Tuning a nanobody against the putative nuclease YajD

The target is YajD, a putative HNH nuclease from Brothochrix thermosphacta. The nanobody's site spans short helical stretches, their flanking loops and a nearby strand, mixing exposed hydrophobic side chains with polar ones.

Target sequence: MVMFMINRITIEHNKVVKEKTNEQKRSEYYKSYNKYRNETASEYVKFYKSQKWVNMRAFVMAQNNWICQHCLLNEHVVHADVVDHIVPSRVDWSKRLELTNLQSLCDSCHKVKTLEDKKKYGL

Starting nanobody: QLQLVESGGGLVQAGGSMRLSCAASGFTGNYVMGWHRQAPGKQRELVAKINGGLTTYDDSVKGRFTISRDNTKNTVYLQMNSLKVEDTAVYYCAAVQYFERKLRKYWGQGTQVTVSS

Predicted complex (target, then binder):
């Protein structure tokens, strides 16, 4: 039994504006969103990697004896994990290096403060 | 030498306002600042305290009193509005600091606030 393999190259020139597939549309959306995020995040990333920030964070931690300031308000001594902006830097960029706008927090207090900031500032 | 010096007390009519100040000296690092009060025949009680961006108020003064802090002057303030006769007390500035593995509490000498009807 002989099977004929029919190889037909049918070139039909359709003058079609190629419609993007759902996968292509999703890919372009994520590329555009990532570019926007990266440009905005690049400014913040540059700041948080800057020597000015590194030095200020170290100064605040040392000044606060590595203790969470919110826990200390309630007379609890808890190790601080982060230096937090009281007014977030994305709310007021001009205060990003102001010592009076910085506080040392443990992770738990930082999570609580972050949720309160979202509510307070509509983030 | 660690010192807390209150000022701004006095006589005020009910419904009036008054601002207390407390200047801290000799403190290094982070410390909580706050106000307590002691009415005649009563125990000393918390009024308000502040550290960093966090404040706490006694329920009896919420909405009427505001604590604030100027770290450049090492001074804490208590703005007291809508004063009542029940607010009459000696007001004490307080500081709390973790130093040498101990929580240490420091008090000022107090300032009299008298609210007349």
């Amino acid at each position: 039994m002989v099977m004929f393999m029919i190889n037909r190259i049918t070139i039909e020139h359709n003058k079609v504006v190629k419609e993007k597939t759902n996968e292509q549309k999703r890919s372009e959306y994520y590329k555009s969103y990532n570019k926007y995020r990266n440009e905005t995040a690049s400014e913040y990333v540059k700041f948080y990697k800057s020597q000015k920030w590194v030095n200020m964070r170290a100064f605040v931690m040392a000044q606060n004896n590595w203790i969470c300031q919110h826990c200390l308000l309630n007379e609890h001594v808890v190790h601080a994990d982060v230096v937090d902006h009281i007014v977030p830097s994305r709310v007021d960029w001009s205060k990003r290096l102001e010592l009076t706008n910085l506080q040392s927090l443990c992770d738990s207090c930082h999570k609580v403060k972050t949720l309160e900031d979202k509510k307070k500032y509509g983030l | 030498q660690l010192q807390l010096v209150e000022s701004g007390g006095g006589l005020v009519q009910a419904g009036g306002s008054m601002r207390l100040s407390c200047a801290a000296s000799g403190f290094t690092g982070n410390y909580v600042m706050g106000w307590h009060r002691q009415a005649p025949g009563k125990q000393r009680e918390l009024v308000a305290k502040i550290n960093g961006g966090l404040t706490t108020y006694d329920d009896s003064v919420k909405g009427r009193f505001t604590i604030s802090r100027d770290n450049t002057k090492n001074t804490v303030y208590l703005q007291m509005n809508s004063l009542k006769v029940e607010d009459t007390a000696v007001y004490y500035c307080a500081a709390v600091q973790y130093f040498e593995r101990k929580l240490r509490k420091y008090w000022g000498q107090g300032t009299q606030v008298t609210v007349s009807s």

Residues are numbered sequentially along each chain, without an antibody numbering scheme. All structures and binding outcomes here come from computation, and none has been measured. Each variant is built on the best design so far, called the parent, and compared with it.

1. The first substitution is Lys49 to Val, in the binder's CDR2. The lysine rests against target Leu73 and hydrogen-bonds to its backbone. The variant is predicted to bind far more weakly, and no reliable bound arrangement emerges. Valine probably lacks the reach, and its side chain cannot donate that hydrogen bond.

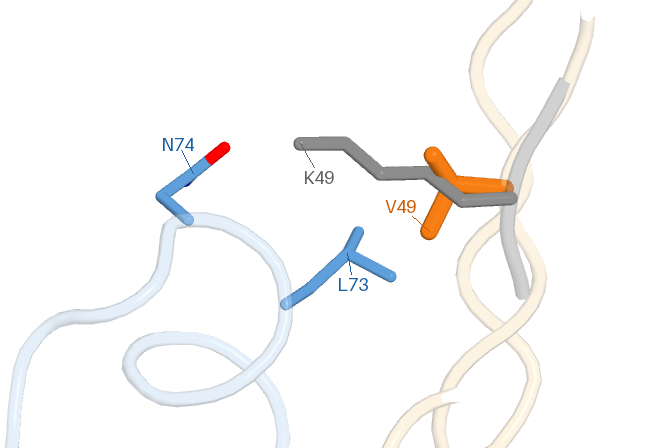
Lys49 to Val, overlaid on the parent's pose, with the old side chain in gray, the new one in orange and target Leu73 and Asn74 in blue. Throughout, dashed lines are the polar contacts of just the one model drawn; a bond that most other predictions lack is treated as absent in the text.

2. Gly52 to Glu changes a CDR2 residue that only grazes target Gln69, Ile86 and Gln103. The modelled interaction gets weaker. The glutamate does lie against Gln69, but that contact may not repay the cost of partly burying a charge.

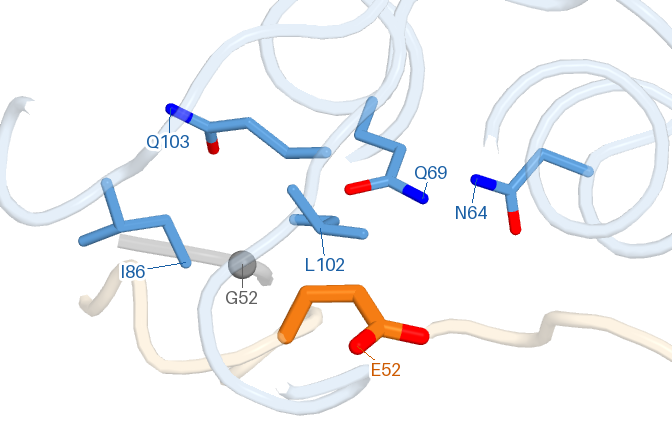
Gly52 to Glu, with target Gln69, Ile86 and Gln103.

3. Next comes Ile50 to Pro, at a CDR2 position with only marginal contact to target Leu73. It is predicted to be severely damaging, and the nanobody finds no convincing placement. Proline removes a backbone NH and restricts the chain, so it may distort the segment holding binder Lys49 and Asn51.

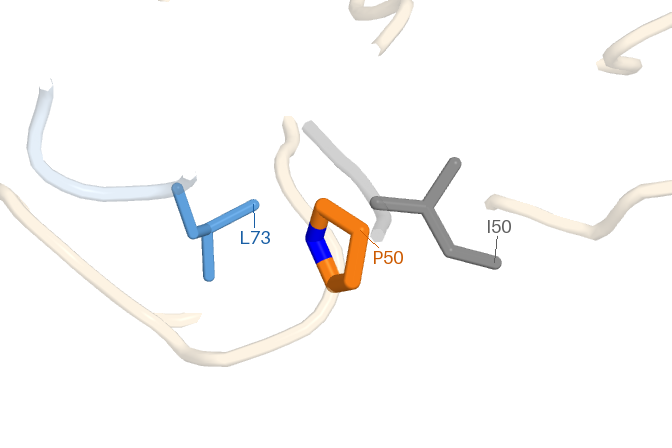
Ile50 to Pro, overlaid on the parent's pose beside target Leu73.

4. Gly53 to Leu replaces a CDR2 glycine whose backbone hydrogen-bonds to target Gln103. This is expected to reduce affinity. The leucine reaches target Ile86, but the bond to Gln103 disappears, as does one from binder Asn51 to target Gln69. The turn may need glycine's flexibility to align these polar groups.

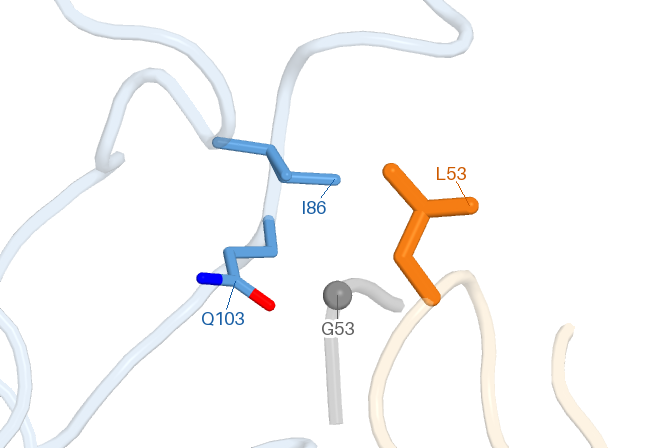
Gly53 to Leu, with target Ile86 and Gln103.

5. Asn51 to Trp alters a CDR2 residue that sits against target Gln69 and Leu73, hydrogen-bonding to both the backbone and side chain of Gln69. The modelled interaction gets much weaker. Tryptophan touches Gln69, Leu72 and Leu73 but makes neither bond. The nanobody shifts, and its Lys49 gains a salt bridge to target Glu75. The new contacts apparently cannot replace the small amide's precise fit.

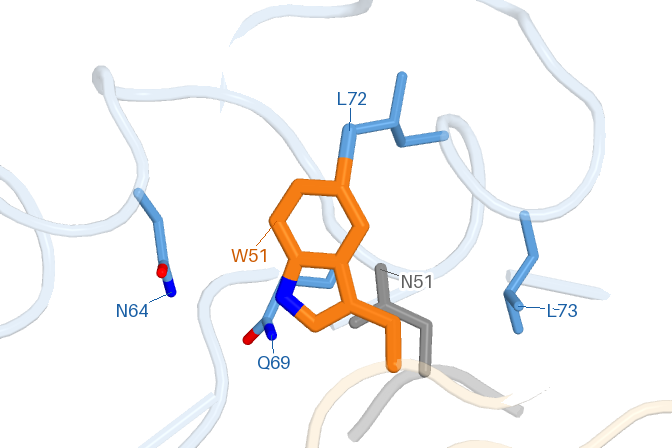
Asn51 to Trp, with target Gln69, Leu72 and Leu73.

6. Further along CDR2, Thr56 to Lys replaces a residue that just brushes target Leu73. The variant is predicted to bind more tightly and becomes the parent. Lysine hydrogen-bonds to target Asn74, while binder Asn30 gains contact with target Leu72 and a bond to the Ile67 backbone. The longer side chain probably helps by reaching a polar partner beyond threonine's range.

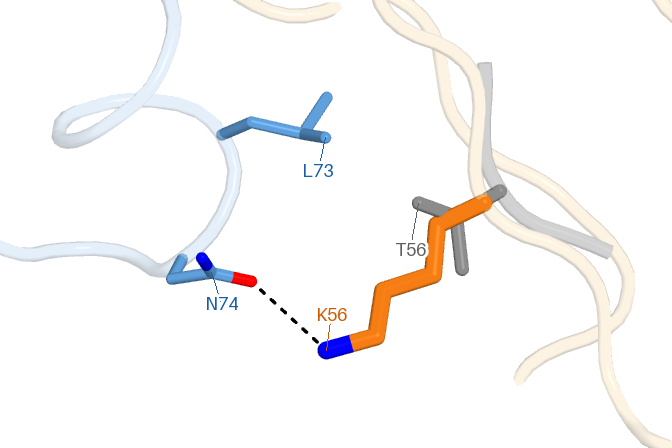
Thr56 to Lys, with target Leu73 and Asn74.

7. This variant pairs Gly52 to Tyr with Gly53 to Arg. The first glycine skims the target, and the second makes the backbone bond to target Gln103. Together the substitutions are expected to reduce affinity sharply. Both new side chains meet target Ile86, but the bond is lost and the arginine lies near target Lys95. Charge repulsion and a crowded turn could each contribute.

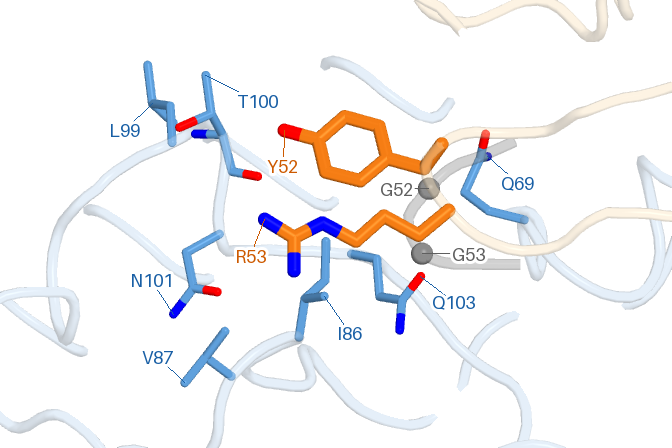
Gly52 to Tyr and Gly53 to Arg, with target Gln69, Ile86 and Gln103.

8. Asn30 to Gln, in CDR1, comes with Lys49 to Ile. Asn30 bonds to the backbones of target Gln63 and Ile67 and touches Asn64 and Leu72, while Lys49 holds the target's Leu73 backbone. The pair is predicted to be highly damaging, leaving no trustworthy pose. Losing the lysine may be enough, as variant 1 suggests, so the glutamine's own effect is unknown.

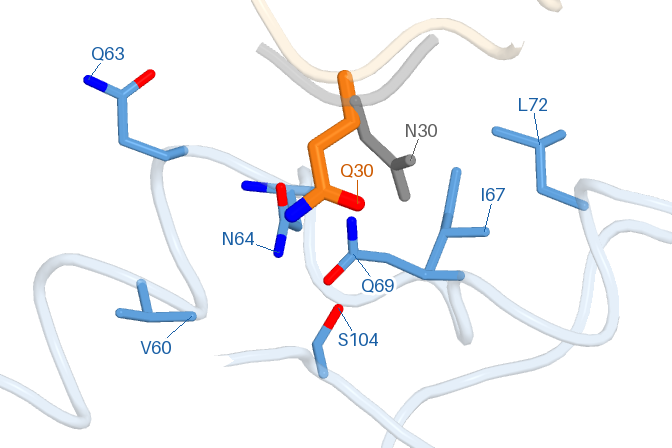
Asn30 to Gln, overlaid on the parent's pose near target Gln63, Asn64, Ile67 and Leu72.

9. In CDR3, Leu103 to Gln changes a side chain lying across target Glu75 and Val77. This variant is predicted to bind more weakly. Glutamine finds no lasting contact, binder Tyr98 moves from target Ile67 to Leu72, and binder Lys105 loses its salt bridge to Glu75. The leucine's nonpolar contact seems to steady its neighbours too.

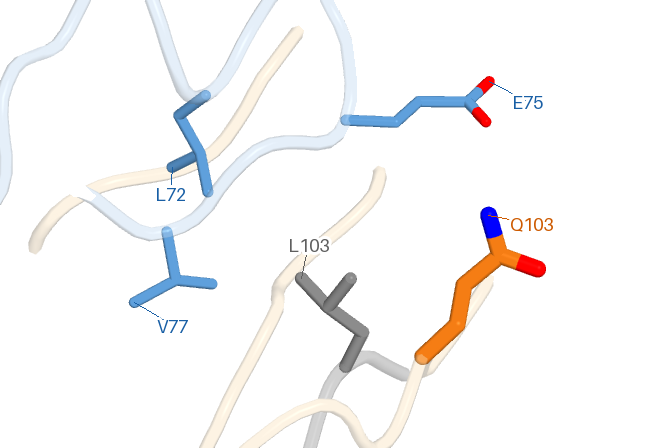
Leu103 to Gln, with target Leu72, Glu75 and Val77.

10. Asn51 to Trp returns alongside Leu54 to Trp. In the parent, Asn51 bonds to target Gln69, and Leu54 leans on target His70 and Leu73. The modelled interaction becomes far weaker. Trp51 touches Gln69 and Gln103 without hydrogen bonds, and Trp54 meets His70, Val112 and Lys113. Since Trp51 was costly alone, this says little about tryptophan at position 54.

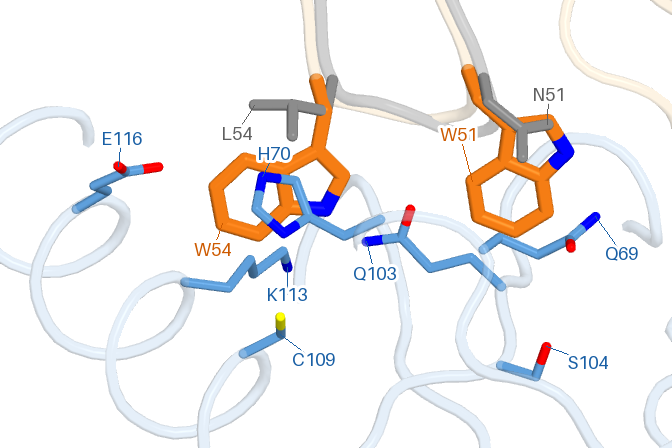
Asn51 to Trp and Leu54 to Trp, with target Gln69, His70, Gln103 and Lys113.

11. Asn51 to Pro puts a compact ring in place of the same partner of target Gln69. A large reduction in affinity is expected, and the bound arrangement is too uncertain to read. Proline cannot reproduce the amide's hydrogen bonds and may also bend CDR2 out of shape.

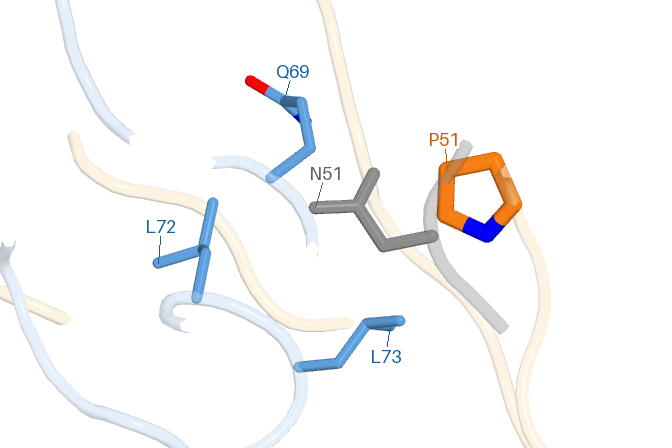
Asn51 to Pro, with target Gln69, Leu72 and Leu73.

12. Asn30 to His changes only the CDR1 residue that bonds to the target backbone at Gln63 and Ile67. The variant is predicted to bind much more weakly. Histidine gives up those partners to touch and hydrogen-bond to target Gln69, and binder Gly53 loses its bond to target Gln103. The ring probably fits poorly in the space that asparagine occupies.

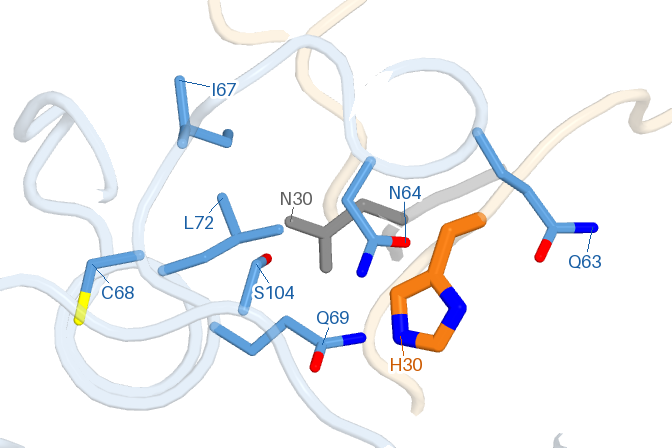
Asn30 to His, with target Gln63, Asn64, Ile67 and Gln69.

13. Lys49 to Asp reverses the charge of the residue bonded to the target's Leu73 backbone. It is predicted to be very damaging. Aspartate scarcely reaches Leu73, and the bonds from binder Asn30 to target Ile67 and binder Gly53 to target Gln103 also vanish. Like valine and isoleucine, it is short and has no side-chain donor, suggesting that this position needs both reach and a donor.

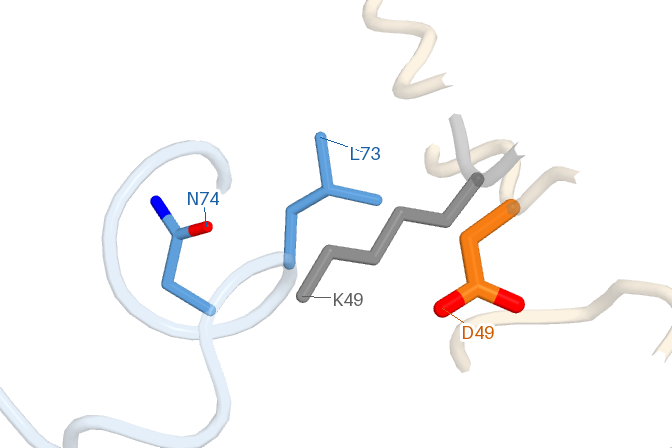
Lys49 to Asp, with target Leu73 and Asn74.

14. Lys105 to Arg exchanges the CDR3 residue that forms a salt bridge with target Glu75. The substitution is expected to enhance affinity and is carried forward with Lys56. Arginine keeps the same bridge, so the contacts alone do not explain the gain. Its broad guanidinium group may pair better with the carboxylate.

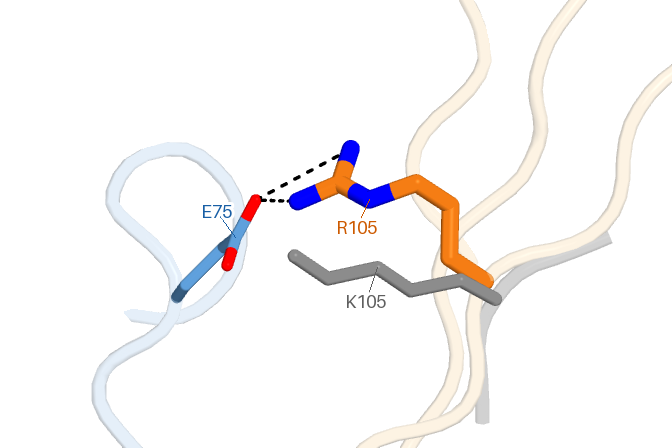
Lys105 to Arg, with target Glu75.

15. Gly52 to Leu is combined with Leu54 to Phe. The glycine lightly touches target Gln69, Ile86 and Gln103, and Leu54 contacts target His70 and Leu73. The pair is predicted to be tolerated, with binding about unchanged, and the parent stays. Leu52 settles against Gln69 and Gln103, and Phe54 against target His70, Gln103 and Leu105. The nanobody shifts, and its Asn30 trades bonds to the target's Asn64 and Ile67 backbones for one to Gln69. Gains and losses may cancel.

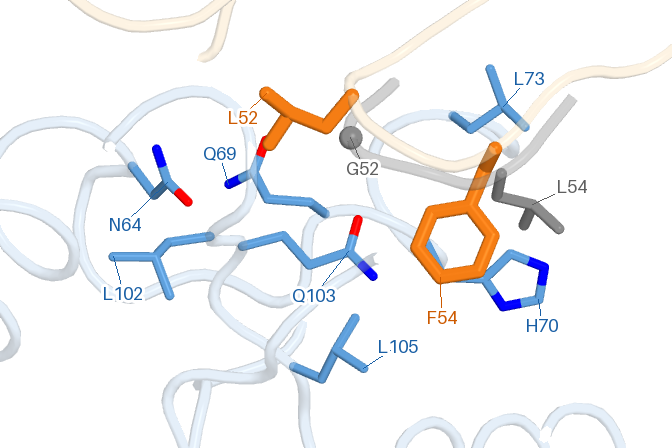
Gly52 to Leu and Leu54 to Phe, with target Gln69, His70, Gln103 and Leu105.

16. Leu54 to Phe now comes with Thr55 to Glu. Leu54 lies against target His70 and Leu73, while Thr55 has no consistent target contact. The modelled interaction gets stronger, and both substitutions are kept. Phe54 spreads across target His70, Gln103, Leu105 and Lys113. Glu55 only grazes Leu73, and binder Lys56 no longer rests on it. The ring's broader contact is a plausible cause, but neither substitution is tested alone.

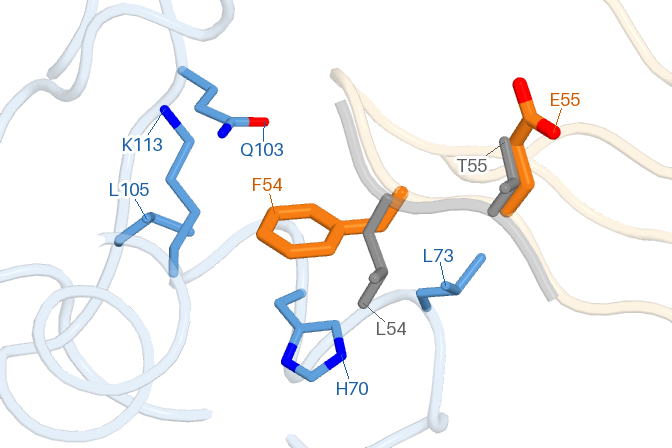
Leu54 to Phe and Thr55 to Glu, with target His70, Leu73, Gln103, Leu105 and Lys113.

The best design is variant 16, which carries Leu54 to Phe, Thr55 to Glu, Thr56 to Lys and Lys105 to Arg. It is predicted to bind far more tightly than the starting nanobody, with a confidently modelled interface.

Final nanobody: QLQLVESGGGLVQAGGSMRLSCAASGFTGNYVMGWHRQAPGKQRELVAKINGGFEKYDDSVKGRFTISRDNTKNTVYLQMNSLKVEDTAVYYCAAVQYFERKLRRYWGQGTQVTVSS

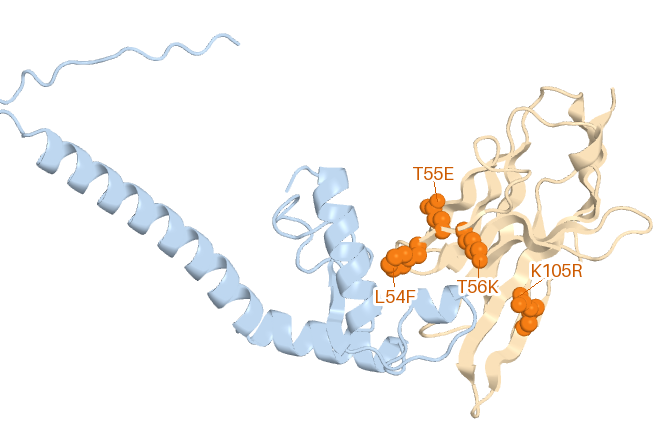
The final complex, with the target in pale blue, the binder in pale orange and the substituted side chains as orange spheres.

The predictions favor a binder that keeps a precise set of hydrogen bonds, many of them to YajD's backbone. That means a small amide at binder position 30 for target Gln63, Asn64 and Ile67, another at 51 for Gln69, and a long donor such as lysine at 49 for Leu73. Glycine at 53 suits the backbone bond to target Gln103, and no variant that replaces Gly52 improves on its parent.

Around these bonds, the favored contacts are largely hydrophobic: binder Val32 on target Leu72 and Leu73, Tyr98 on Ile67 and Val77, and Leu103 on Glu75 and Val77. Of those three, only Leu103 is varied here. Predicted gains come with lysine at 56, arginine at 105 opposite target Glu75, and phenylalanine at 54 together with glutamate at 55. The predictions argue against proline at 50 or 51, bulky rings in place of Asn30 or Asn51, short side chains at 49, glutamate at 52, large residues at 53 and a polar replacement for Leu103.